Q: What is the target?

A: It is a HIT domain-containing protein from Actinomycetota, possibly a single domain of the full protein.

Q: The target's sequence is: MATLFTRIITGELPGTFVFQDEHCVAFMTINPISRGHLLVVPRLEVDQWTDLPDDVSQHCFSVSKLIASAQKQALGCTRVALIIAGFEVPHCHIHVIPAESIDDVSFANAAQQVDFNDLASIAQQISIHLN

The starting design, a 92-residue minibinder, is: DYLTDMHRDFMDISKYLEQVSEMALTIPQVKMSLGTLEKLLPEMEEGIAMLREAGKREGKYKEQAKELKRAYKRLEKVYKNLQKRLKALEAQ

Here is the predicted structure of the unmutated complex.
């Protein structure tokens, strides 16, 4: 059975995409810790990142870096944090989080609701800085 | 195991659909979500039956069946609310 993230990737469930290639996607989280918080997700359904093939994990980190640079340019954030936790959805994903302080890496501060129009605007702003 | 993984996937998808249904969706997004629910609800019903059958021997599956049934009922409400929202949006 396909995971939540695979159903978002295939367009079966709504998502706000920033980046897609053959191996992975990036889409906005609906529970952001900060403005611009997004997920880099391999298309390969593997639960834990430590079980990813090396080429997939390396590619996802390269994409995460590319997107983080675009976030800095688009949003003016001081830093971008990366977190791999994976306790909820059993499909590896990298949190890429614009950050001004340590509070921006706490899931306790994740928003419970977000405006899809705002997500679309943020995604477009980030995408302008991607090739 | 297969049944526990299936239960977890259904619970993740249900939680996401409940959250998304609370948001300002476009007409295409509402139609996508309705179409997904029309396929998902029968699959969840089959999953509940499988968990209940396994639960005759193992209590963890009985609890998973109860959780999935509660999620199913919540998604039935989501479906009805999205149908109403679509009619309202298309009437504008």
């Amino acid at each position: 059975m396909a995971t939540l993230f695979t159903r978002i990737i295939t367009g079966e469930l709504p998502g706000t995409f920033v980046f897609q290639d053959e191996h992975c996607v990036a889409f906005m989280t609906i529970n952001p810790i900060s403005r611009g918080h997004l997920l880099v997700v391999p298309r390969l359904e593997v639960d834990q990142w430590t079980d990813l093939p090396d080429d997939v994990s390396q590619h996802c980190f390269s994409v995460s870096k590319l997107i983080a640079s675009a976030q800095k340019q688009a949003l003016g954030c001081t830093r971008v944090a990366l977190i791999i936790a994976g306790f909820e959805v059993p499909h590896c994903h990298i949190h890429v989080i614009p950050a001004e302080s340590i509070d921006d890496v706490s899931f306790a501060n994740a928003a419970q609701q977000v405006d899809f129009n705002d997500l679309a605007s943020i995604a477009q702003q980030i995408s302008i800085h991607l090739n | 195991d297969y049944l526990t993984d299936m239960h977890r996937d259904f619970m993740d998808i249900s939680k996401y659909l409940e959250q998304v249904s609370e948001m300002a969706l476009t007409i295409p997004q509402v139609k996508m979500s309705l179409g997904t629910l029309e396929k998902l609800l029968p699959e969840m019903e089959e999953g509940i039956a499988m968990l209940r059958e396994a639960g005759k021997r193992e209590g963890k599956y009985k609890e998973q069946a109860k959780e999935l049934k509660r999620a199913y009922k919540r998604l039935e409400k989501v479906y009805k609310n999205l149908q109403k929202r679509l009619k309202a949006l298309e009437a504008q």

Where do they meet?

A: The site includes the target's N-terminal stretch from M1 to P14, along with I30, the E88–P90 loop and the region around F116. The binder faces it mainly with helix 1, helped by the following loop and helix 2. All structures and effects on binding here are computed, not measured.

Q: Taking that design as the template, what does D9E+F10H+K15Y+M32I do?

A: Predicted affinity decreases sharply. On binder helix 1, E9 still meets target M1, but H10 loses that contact, and Y15 only grazes target N31. On helix 2, M32 rests against target E12, L13 and P14, whereas the shorter I32 hardly reaches the loop. Lost nonpolar contact at binder positions 10 and 32 is a plausible cause.

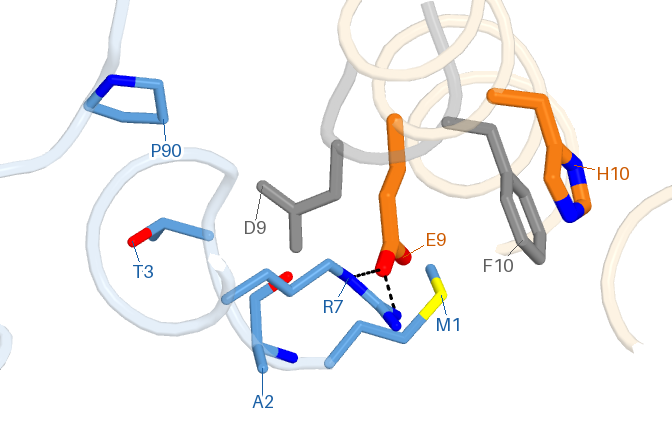
D9E+F10H near target M1, R7 and P90, with old side chains gray, new ones orange and target residues blue. The close-ups each come from a single predicted structure, whose polar contacts are dashed; only those that persist from model to model count as bonds in the text.

Q: And D9E+F10K?

A: Predicted affinity decreases. Binder E9 gains a salt bridge with target R7, but K10 trades the phenylalanine's contact with target M1 for a positive charge beside that same arginine. Repulsion and lost packing may outweigh the new ion pair.

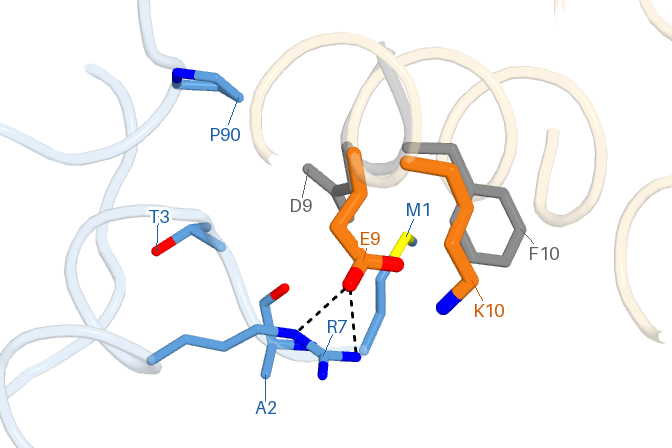
D9E+F10K beside target M1, A2 and R7.

Q: What happens with D12L+Y16L?

A: This variant also decreases predicted affinity. Binder Y16, on helix 1, lies among target L4, I8, L13 and I30 and hydrogen bonds to the backbone of P14. Leucine loses both I8 and the hydrogen bond, which could explain the drop. Meanwhile, binder position 12 switches from target L4 to V89.

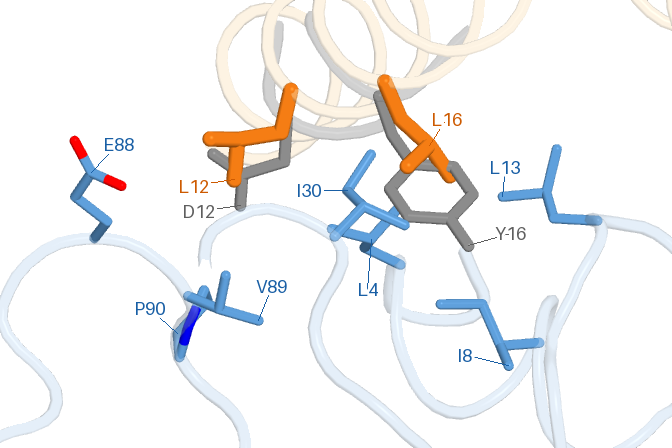
D12L+Y16L among target L4, I8, L13, I30 and V89.

Q: How does Y16R+E22Q fare?

A: The decrease in predicted affinity is large. Binder R16 keeps only target L4 and I30, and brings a charge into hydrophobic surroundings that probably suit it poorly. Binder Q22 forms a hydrogen bond to target Q113, apparently too little to compensate.

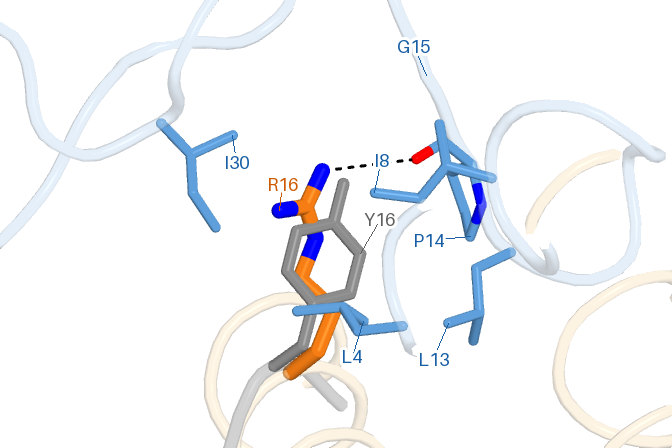
Y16R with target L4, I8, L13, P14 and I30.

Q: What about R8Q+L17R+M23L+E43Q?

A: Predicted affinity decreases steeply, and the variant cannot be placed reliably on the target, so its contacts are unknown. In the template, binder R8 touches target P90, L17 touches L13, M23 spans I30, V114 and F116, and E43 skims R7. Putting arginine against target L13 might be costly, but no substitution can be singled out.

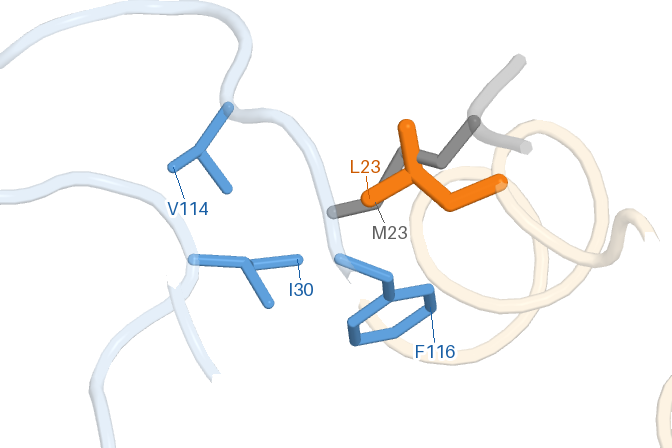
M23L near target I30, V114 and F116, with the variant superimposed on the template's pose.

Q: What does D9L+A24F give?

A: Predicted affinity is essentially unchanged. Binder L9 keeps target M1 and adds T3 and P90, while binder D12 loses target L4. In the binder's loop, F24 only brushes target F116 and N117, so its ring finds little to cover.

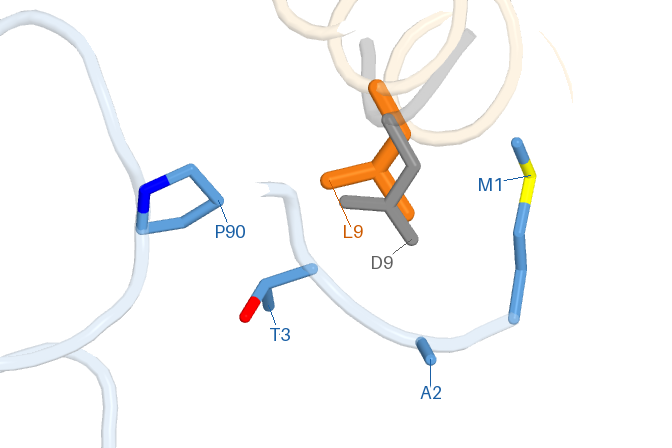
D9L next to target M1, T3 and P90.

Q: And E22Q+M23F?

A: Predicted affinity stays about level. Near the end of binder helix 1, F23 gives up target I30 and V114, keeps F116 and gains Q113, suggesting that another large hydrophobic side chain can serve here. Binder Q22 has no lasting target contact this time.

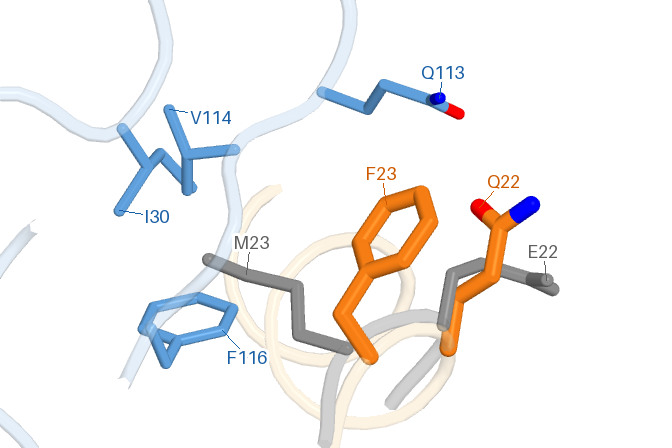
E22Q+M23F beside target I30, Q113, V114 and F116.

Q: How about D9E+T36I?

A: There is no real change in predicted affinity. On binder helix 2, I36 loses threonine's hydrogen bond to the backbone of target E12 and leans on P14 instead. Binder E9 touches target M1 and T3. Its tolerance here points toward F10K as the likelier problem in D9E+F10K.

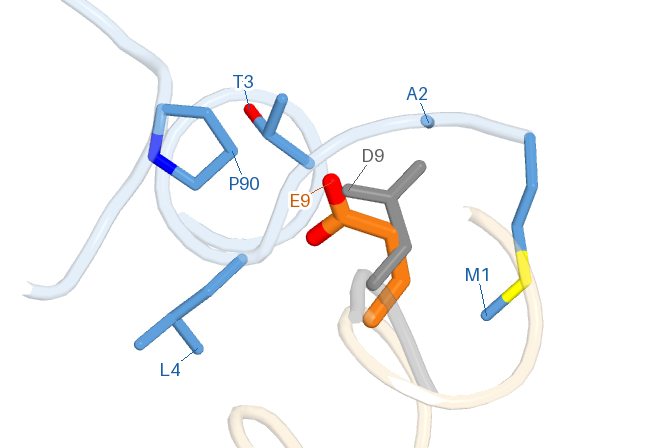
D9E with target M1, T3 and L4.

Q: What comes of R8L+D12Y+I13Q+M23R?

A: A large decrease in predicted affinity. Binder L8 and Y12 reach target E88, with Y12 also touching V89. Binder Q13 keeps target L4 and hydrogen bonds to the A2 backbone, but loses R7, while binder R23 retains only target F116. Binder D5 also comes near the negative charge of target D47. Making hydrophobic positions 13 and 23 polar may account for part of the loss.

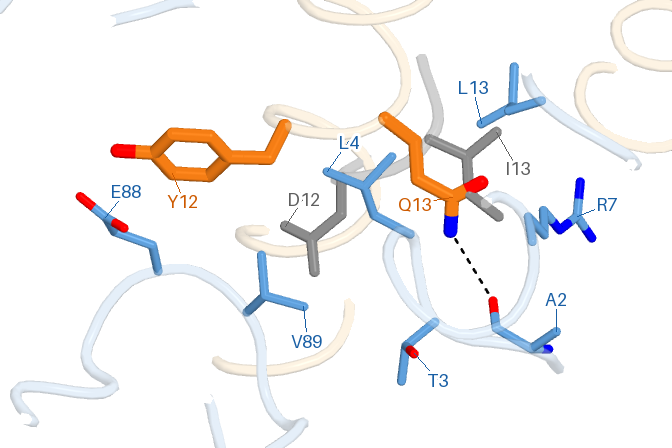
D12Y+I13Q near target A2, L4, R7, E88 and V89.

Q: What is the effect of D12E+K15Y+A24Y+L25M?

A: Predicted affinity decreases. Binder Y15 hydrogen bonds to target N31, and binder Y24 reaches target P14. However, binder M25 lacks leucine's contact with target F116, and binder M23 loses target I30. Binder E12 now lies against target E88, plausibly a poor pairing of acids.

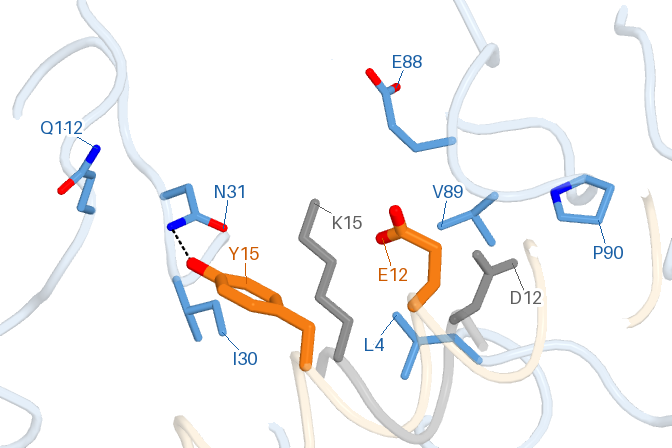
D12E+K15Y with target L4, N31 and E88.

Q: And R8F+D9L+F10Y+A24M?

A: Predicted affinity holds roughly steady. Binder F8 and Y10 make no persistent target contact, L9 meets target M1 and T3, and M24 only skims F116 and N117. Binder Y2 also picks up target M1. The original contacts at positions 8 and 10 seem replaceable in this combination.

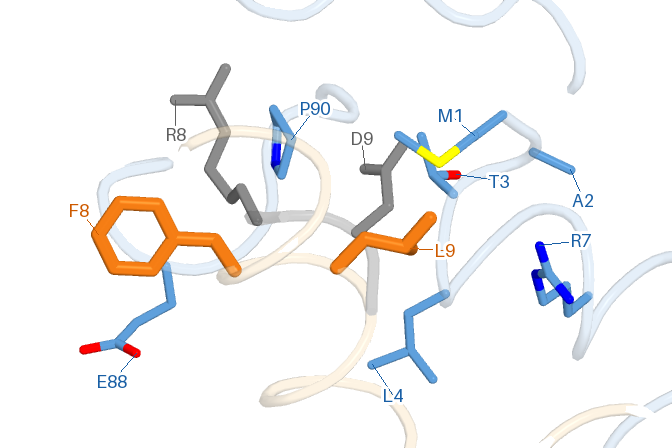
R8F+D9L near target M1, T3 and P90.

Q: What does F10L+E43K do?

A: It decreases predicted affinity. Binder L10 preserves the contact with target M1, but K43, on helix 2, puts a positive charge near target R7 in place of a negative one. Binder D12 and I13 both lose target L4. As with F10K, repulsion from that arginine is a reasonable suspect.

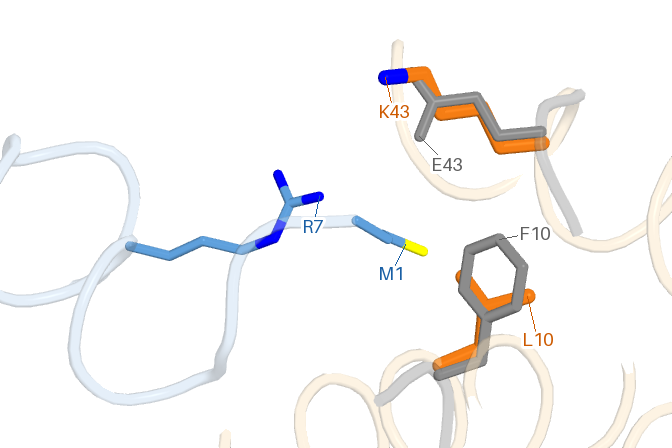
F10L+E43K beside target M1 and R7.

Q: How does F10K+Y16F+M23Q+L25I turn out?

A: Predicted affinity decreases greatly. Binder K10 again sits near target R7. Binder F16 keeps tyrosine's hydrophobic neighbors but has no hydroxyl to bond with target P14. Binder Q23 hydrogen bonds to the target V114 backbone yet loses I30, and binder I25 loses target F116. Several of these could contribute.

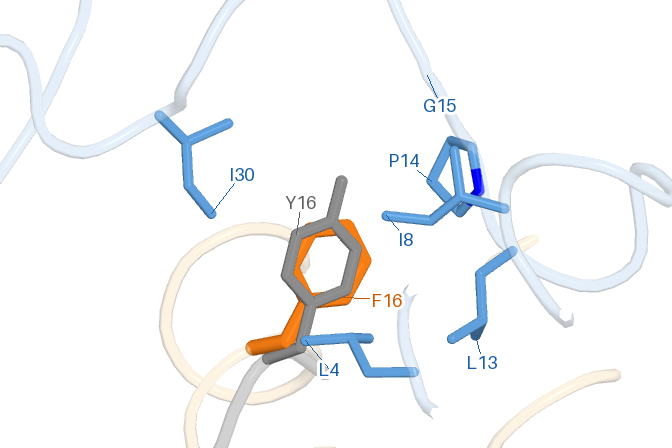
Y16F among target L4, I8, L13, P14 and I30.

Q: What about M6Y+Y16F+Q19V+L25M?

A: Here too, predicted affinity decreases. Binder Y6 settles against target M1, V19 keeps I30, and M25 keeps F116. The clearest loss is the hydrogen bond from binder position 16 to target P14. That suggests the hydroxyl matters, although Y16F is never tested alone.

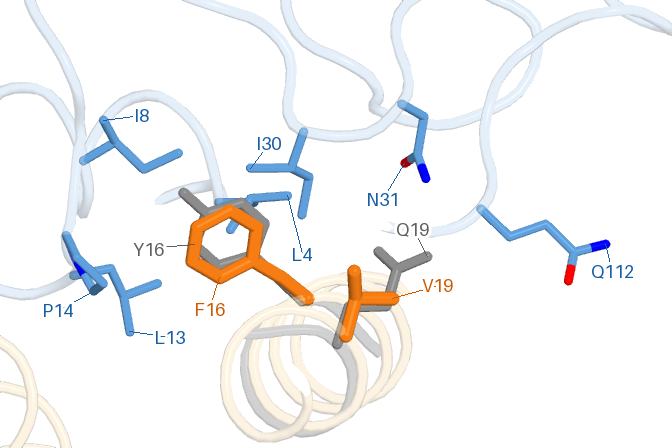
Y16F+Q19V with target L4, L13, P14 and I30.

Q: And D12L+K80E?

A: Predicted affinity increases, and this variant becomes the template. Binder L12 leaves target L4 to lie against E88 and V89. Replacing an acid with a nonpolar side chain plausibly suits both the valine and the nearby negative charge. Position 80, on binder helix 3, stays out of steady contact, though a contribution cannot be excluded. The result also points to Y16L as the liability in D12L+Y16L.

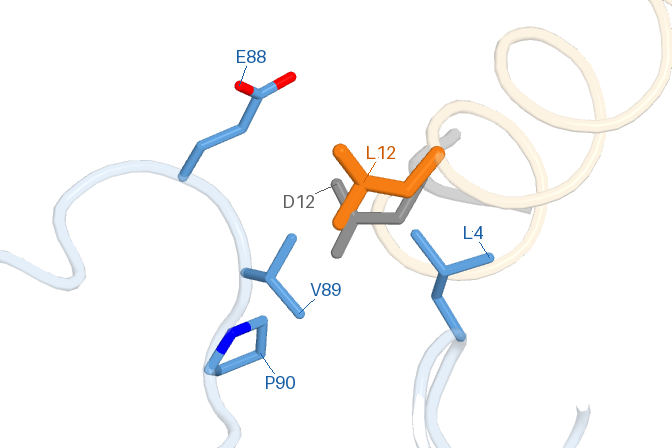
D12L beside target L4, E88, V89 and P90.

Q: On that template, what does L25T+L40I+Q64Y+V78S do?

A: Predicted affinity increases again, and these substitutions carry forward. On binder helix 2, L40 only grazes target R7, whereas I40 rests against target L13, adding hydrophobic contact. Binder position 25, already disengaged in this template, and positions 64 and 78 on helix 3 have no stable target contact before or after. L40I offers the visible explanation, but its effect is not isolated.

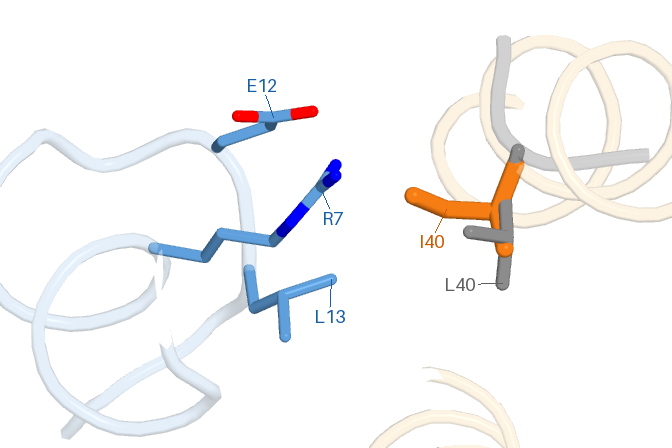
L40I near target R7, E12 and L13.

Q: Which design is best overall?

A: That last variant, which carries D12L+L25T+L40I+Q64Y+V78S+K80E relative to the start and has a confidently predicted interface.

Its sequence is: DYLTDMHRDFMLISKYLEQVSEMATTIPQVKMSLGTLEKILPEMEEGIAMLREAGKREGKYKEYAKELKRAYKRLEKSYENLQKRLKALEAQ

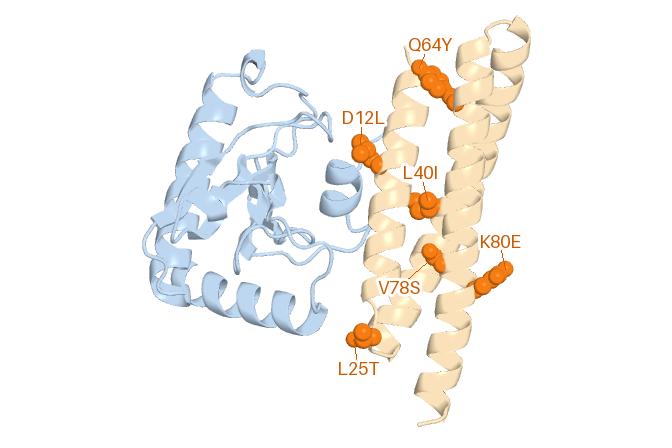
The final complex, with the target pale blue, the binder pale orange and side chains that differ from the start as orange spheres.

Q: So what does this target want from a binder?

A: The predictions favor a largely hydrophobic face on helix 1, centered on binder Y16, whose ring meets target L4, I8, L13 and I30 while it hydrogen bonds to the P14 backbone. Around it, they favor nonpolar binder residues: L12 against target V89, I13 against L4, L17 and I40 against L13, V20 against P14 and F116, and methionine or phenylalanine at 23 against F116.

Complementary charges border that face in the final model, where binder K15 pairs with target E88 and binder E43 with target R7. Binder Q29 adds a hydrogen bond to target N117, while positions 9 and 24 appear permissive.

The predictions argue against replacing binder Y16, putting polar or charged side chains at 13, 17 or 23, placing lysine near target R7, and placing an acid near target E88. Since every variant combines substitutions, each of these preferences remains an inference.